Client: How does a nanobody grip a mostly helical surface where aromatic and methionine side chains lie among acids and amides? My target is a bAvd-like domain-containing protein from Bacteroidales.

Target: MALSEDLPLYRDTLRLLNLLIPLSQGFPRFFRYNMGNRMIELNLDMLSLIYKANSSYEKVAVITEFLDKYRMLQMLFWVCVEQQVITERQYAGFALVMDKIGKQGTGWKQYSEKGKANNENRK

Starting nanobody: QVQLVESGGALVQPGGSLRLSCAASGFTVSSKNMRWYRQAPGKEREWVAAIGVGGGRTTYEDSVKGRFTISRDDARNTVYLQMNSLKPEDTAVYYCAALKPRRPGRPFNLEENLHWGQGTQVTVSS

Predicted structure:
């Protein structure tokens, strides 16, 4: 039985949170409350959804919700660099981790879609 | 359609000054984080300076801080890079850049998400 904490996706999503918390502490006060807190909440939601998907029979729906949160978080990083809330260098570092998360999440959804389709076809 | 046209590149002596211009069309320069990048021969493009949306918070790469100033003229829809105390290490093609509309599936890194101009050559040589 694979624990959620042993999944690469979970580890990378947790690593993102550990990088995001100190980043948000450096935000200007206005952006900290209006953007930083929202970004941390999305990251926590993503961790919770990995946990739920790992224990769920109907994984595709849960992983789809994870990817929706991921895309919202991507948008907020975009806004942060466009508003100069974070530097270009900071953005580049987060982009690397985000790309790993996106590839893993998309791959997990596709794998789960194949497993579901194969079972339905056998009936 | 977005276009970015850089100009003002020249040959200058060390210690000299230049002002680069980036004329934009297809969007308002105050609506995007406007960026300058540069590429020296045989090297990758590197970020130099940026001016943020609206009020225009500016940021600079460490090696140019204090020597270069990015600015914006909203009436002319143009971004500038004032370069002072130029060094041979500043020799490069300089590019103006602005973010493309986001598309799902495109890699997240900025370089693949930026519109680029054609560039203007700056050469610092005695």
């Amino acid at each position: 039985m694979a624990l959620s904490e042993d999944l690469p996706l979970y580890r990378d999503t947790l690593r993102l949170l550990n990088l995001l918390i100190p980043l948000s502490q450096g935000f200007p006060r206005f952006f900290r409350y209006n953007m930083g807190n929202r970004m941390i909440e999305l990251n926590l939601d993503m961790l919770s959804l990995i946990y739920k998907a790992n224990s769920s029979y109907e994984k595709v729906a849960v992983i789809t919700e994870f990817l929706d949160k991921y895309r919202m978080l991507q948008m907020l990083f975009w806004v942060c660099v466009e508003q100069q809330v974070i530097t270009e260098r900071q953005y580049a570092g987060f982009a690397l981790v985000m790309d790993k998360i996106g590839k893993q999440g998309t791959g997990w959804k596709q794998y789960s879609e194949k497993g579901k389709a194969n079972n339905e076809n056998r009936k | 359609q977005v276009q970015l046209v850089e100009s003002g590149g020249a040959l200058v002596q060390p210690g000299g000054s230049l002002r680069l211009s980036c004329a934009a069309s297809g969007f308002t320069v105050s609506s995007k984080n406007m960026r300058w990048y540069r590429q020296a021969p045989g090297k990758e493009r590197e970020w130099v300076a940026a001016i943020g949306v609206g009020g225009g918070r500016t940021t600079y790469e460490d090696s140019v801080k204090g020597r270069f100033t990015i600015s914006r003229d909203d009436a002319r829809n143009t971004v500038y890079l004032q370069m002072n105390s130029l060094k041979p290490e500043d020799t490069a093609v300089y590019y103006c850049a602005a973010l493309k509309p986001r598309r799902p599936g495109r890699p997240f890194n900025l370089e693949e998400n930026l519109h680029w101009g054609q560039g203007t050559q700056v050469t610092v040589s005695s």

Consultant: It has to cover greasy surface without leaving buried polar groups unpaired. All structures and binding outcomes here are computed from modelled interfaces, not measured. Numbering runs sequentially along each chain, following no antibody scheme.

Client: Binder R57, in CDR2, lies against target Q84 and hydrogen-bonds to its backbone. Is R57Y likely to gain or lose affinity?

Consultant: It is predicted to lose affinity, so the start remains the working design. The variant has no reliable placement on the target, which leaves the cause uncertain.

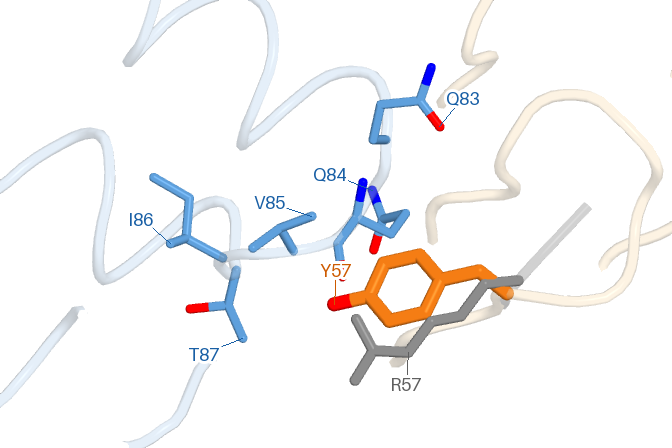
R57Y laid onto the earlier design's pose near target Q83, Q84 and V85, with the old side chain gray, the new one orange and target residues blue. Throughout, dashed lines are the polar contacts of just the one model drawn; the text counts only contacts that most of the models share.

Client: Binder R102, in CDR3, rests on target M75 and W78. With R102F, does the binder hold on any differently?

Consultant: Yes, it is predicted to hold on better, and this becomes the working design. F102 keeps both contacts and adds target Q74. A neutral ring probably suits the methionine and indole better than a charged group does.

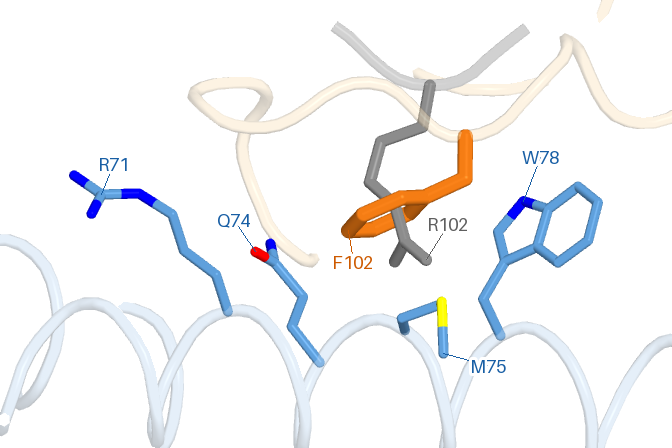
R102F beside target R71, Q74, M75 and W78.

Client: Our L99 touches target W78 and E82. Is L99P good or bad for binding?

Consultant: Neither, by prediction, so leucine stays. Proline touches the same pair, suggesting that a compact nonpolar residue is enough here.

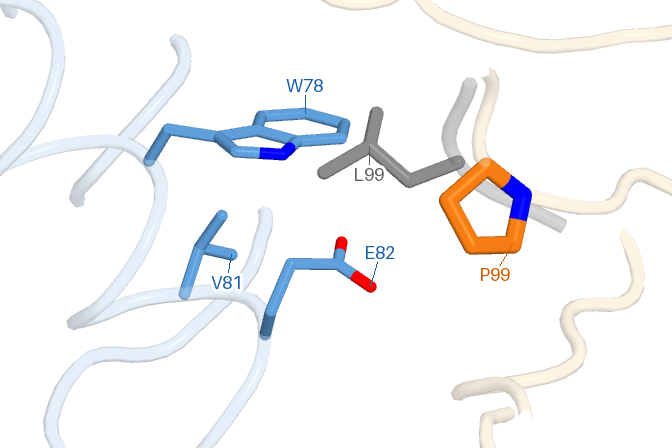
L99P with target W78, V81 and E82.

Client: In CDR1, N33 hydrogen-bonds with target V81, E82 and Q84, while in CDR3 the R106 backbone bonds to target Q74. Would N33T+R106A make the complex more or less stable?

Consultant: More stable in the model, and both changes carry forward. T33 concentrates its packing and hydrogen bonds on E82. A106 keeps the backbone bond and adds contact with target W78. Smaller side chains may fit more closely, but neither change can be credited alone.

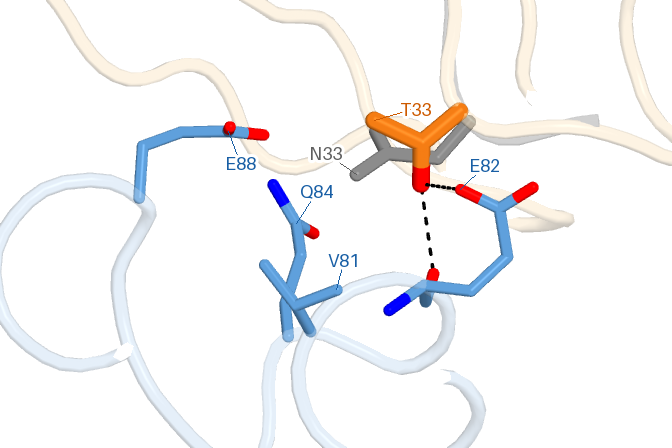
N33T with target V81, E82, Q84 and E88.

Client: In CDR2, G52 grazes target Q84, and V53 grazes E82 and Q83. Might G52H+V53K bind more poorly?

Consultant: Yes, poorer binding is expected, and the pair is dropped. H52 settles against Q84, while K53 only brushes Q83 and forms no salt bridge. The added bulk or charge may cost more than it returns.

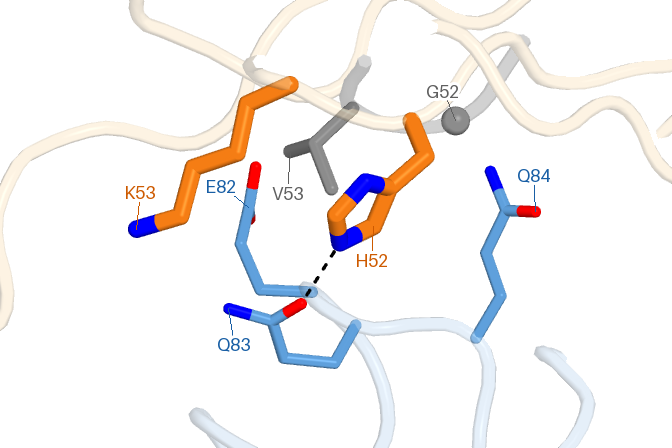
G52H+V53K near target E82, Q83 and Q84.

Client: N113, late in CDR3, contacts target W78. Should N113F gain affinity or lose it?

Consultant: A loss is predicted, so asparagine stays. F113 reaches target Y91 as well as W78, but binder R35 loses its salt bridge to target E82, and binder F108 its backbone bond to Y91. The ring may make room for itself at its neighbours' expense.

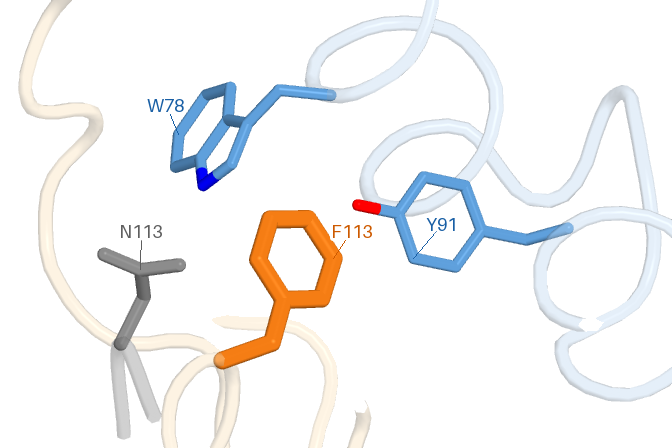
N113F with target W78 and Y91.

Client: Binder G105 only skims target R71. Does G105W alter the hold?

Consultant: Yes, the modelled hold weakens, and we keep glycine. W105 lies against target L67, Y70 and R71, yet binder T33, R35 and R57 each lose a packing contact. Accommodating the indole may shift the rest of the binder, or the loop may need glycine's flexibility.

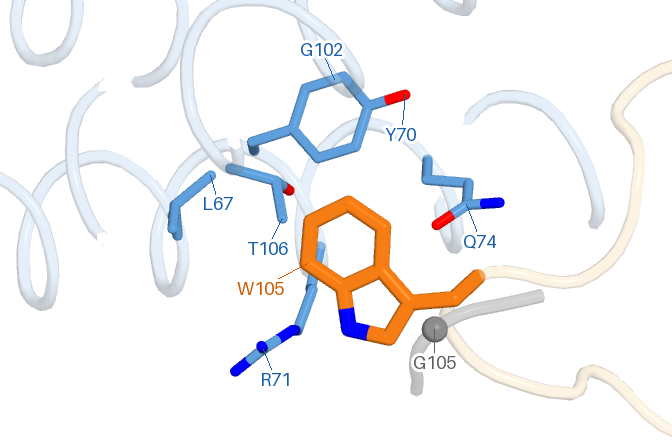
G105W near target L67, Y70, R71 and Q74.

Client: F108, in CDR3, sits among target F77, Y91, F94, A95 and M98, with its backbone bonded to Y91. Is F108Y good or bad for binding?

Consultant: Bad, according to the prediction, so it is set aside. Y108 keeps only A95 from that group and meets target L96 and D99 instead. Its hydroxyl probably fits poorly in the hydrophobic patch, displacing the ring.

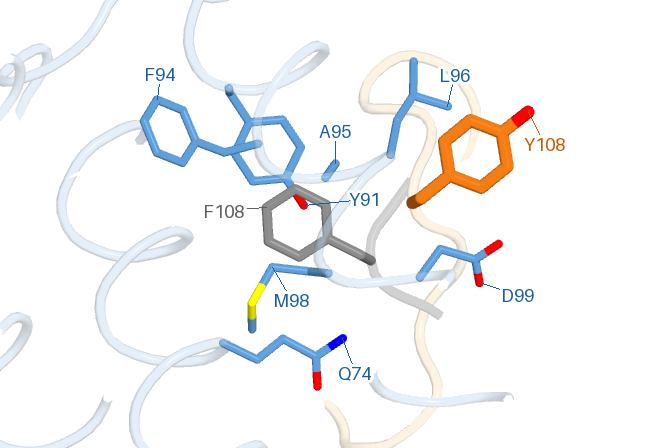
F108Y with target Y91, F94, A95, L96, M98 and D99.

Client: Binder K100 and G105 make glancing contact with target W78 and R71, respectively. Would the complex be more or less stable with K100I+G105Q?

Consultant: Less stable, as computed, and the working design stands. I100 gains packing and a backbone hydrogen bond with W78, but Q105 finds no lasting partner, and binder R35 and R57 lose packing. Those losses also accompany G105W, so replacing glycine may be responsible, though this pair cannot establish that.

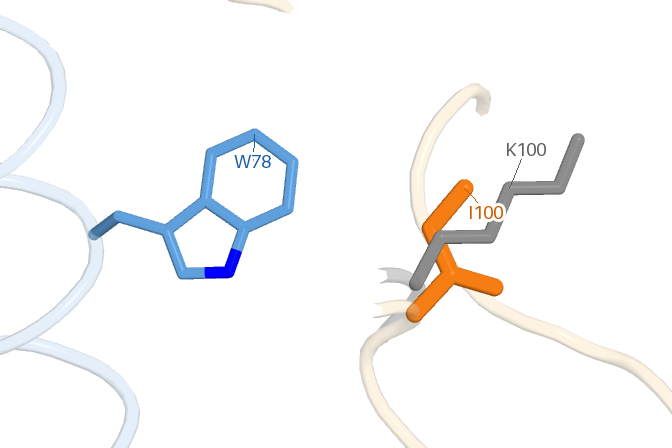
K100I beside target W78.

Client: Our A106 touches target W78 and bonds through its backbone to Q74. Should I expect poorer binding from A106H?

Consultant: Yes, that is the prediction, so alanine remains. H106 loses both interactions and makes no steady replacement. Even arginine allows the backbone bond, so the trouble may be a rigid ring close to the backbone more than size alone.

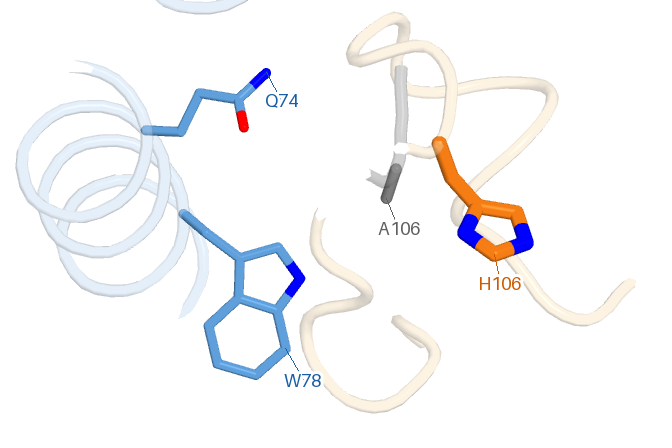
A106H with target Q74 and W78.

Client: The backbone of binder P107 also hydrogen-bonds to target Q74. Is P107A likely to gain or lose affinity?

Consultant: Likely neither: predicted affinity holds, and proline stays. A107 only brushes target Q74 and W78, which suggests that the proline ring and that bond are dispensable.

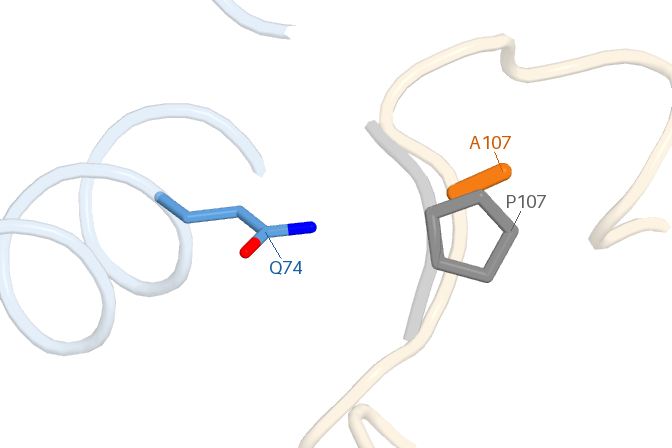
P107A beside target Q74.

Client: Back to binder F108, with its contacts to target F77, Y91, F94, A95 and M98. Does an F108L design hold on any differently?

Consultant: Yes, it loses hold in the model and is not kept. Leucine retains A95, M98 and the backbone bond to Y91, and adds target Q74 and D99. However, it stops packing against all three aromatics, probably because it lacks a ring's reach and flat face.

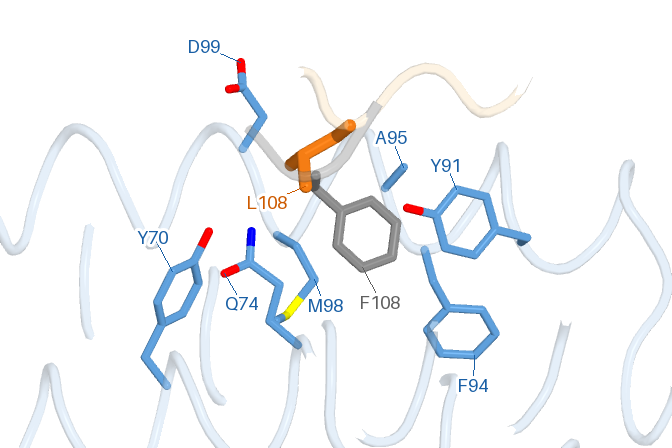
F108L with target Q74, Y91, F94, A95, M98 and D99.

Client: And F108W, replacing the same phenylalanine in that patch: good or bad for binding?

Consultant: Good, by prediction, and it enters the working design. W108 keeps the old contacts except F94, adds target Y70, Q74 and D99, and hydrogen-bonds to Y70. The indole seems to span the patch while offering its NH to a polar partner, a combination that neither tyrosine nor leucine achieves here.

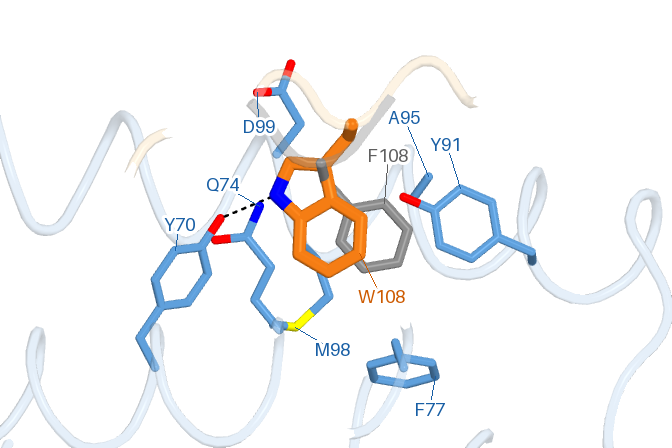
F108W among target Y70, Q74, F77, Y91, A95, M98 and D99.

Client: Binder T33 now bonds to target E82 and touches Q84, while our N113 rests on target W78. Would T33F+N113Y leave the complex more or less stable?

Consultant: Far less stable, the model predicts, so neither is adopted. No dependable binding arrangement emerges, so contacts cannot explain the result. Crowding is plausible, given N113F, but either ring could be at fault.

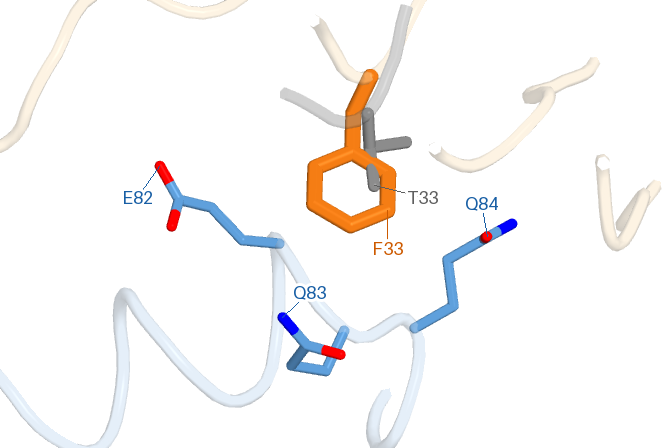
T33F near target E82, Q83 and Q84.

Client: Binder R57 hydrogen-bonds with target Q84, and our L99 still meets target W78 and E82. Might R57I+L99Y bind more poorly?

Consultant: Yes, weaker binding is expected, and the working design is unchanged. I57 touches Q84 and keeps one of two hydrogen bonds. Y99 adds target V81 and a bond to E88, but binder R35 loses its E82 salt bridge, and binder A106 and W108 lose some packing. Those losses may outweigh the gains, though the two changes cannot be separated.

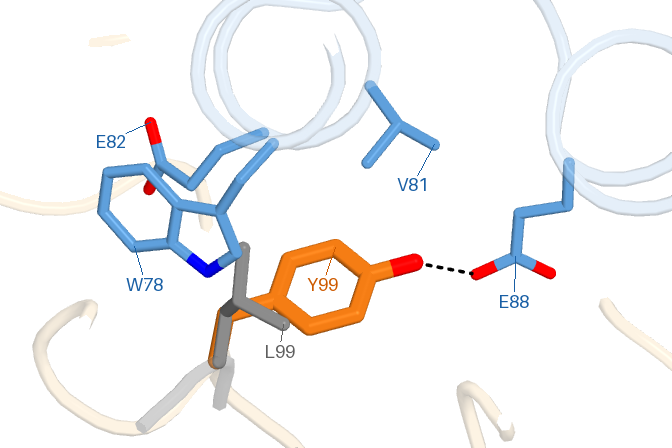
L99Y with target W78, V81, E82 and E88.

Client: Which design ranks highest overall?

Consultant: The one carrying N33T+R102F+R106A+F108W. Its predicted binding is far better than the start's, with moderate confidence in the modelled interface.

Final nanobody: QVQLVESGGALVQPGGSLRLSCAASGFTVSSKTMRWYRQAPGKEREWVAAIGVGGGRTTYEDSVKGRFTISRDDARNTVYLQMNSLKPEDTAVYYCAALKPFRPGAPWNLEENLHWGQGTQVTVSS

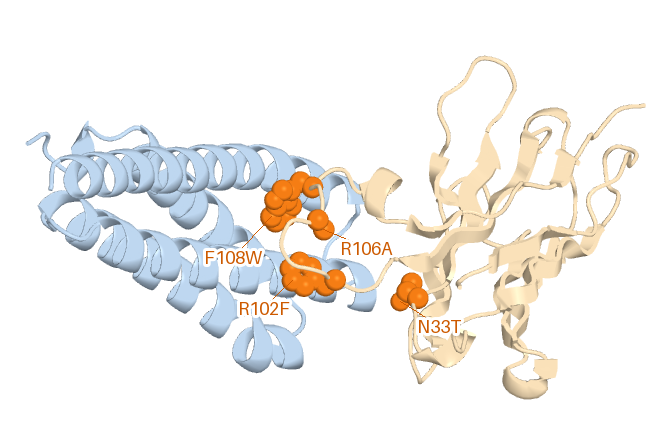
The whole final complex, with the target pale blue, the binder pale orange and the side chains of N33T+R102F+R106A+F108W as orange spheres.

Client: So what does this target want from a binder?

Consultant: The predictions favor two aromatics in CDR3: tryptophan at 108, against target Y70, F77, Y91 and M98, and phenylalanine at 102, over target M75 and W78. Polar contacts complete the interface, with binder R35 bridging to target E82 and E88, and binder R57 bonding to target Q84. Small T33 and A106 are favored as a pair, while binder position 99 accepts leucine or proline, and 107 proline or alanine.

The predictions disfavor tyrosine or leucine at binder position 108, aromatic rings at 57, 105, 106 or 113, and the bulkier pair at 52 and 53. Above all, they argue against gaining a local contact at the cost of salt bridges, backbone bonds or packing elsewhere.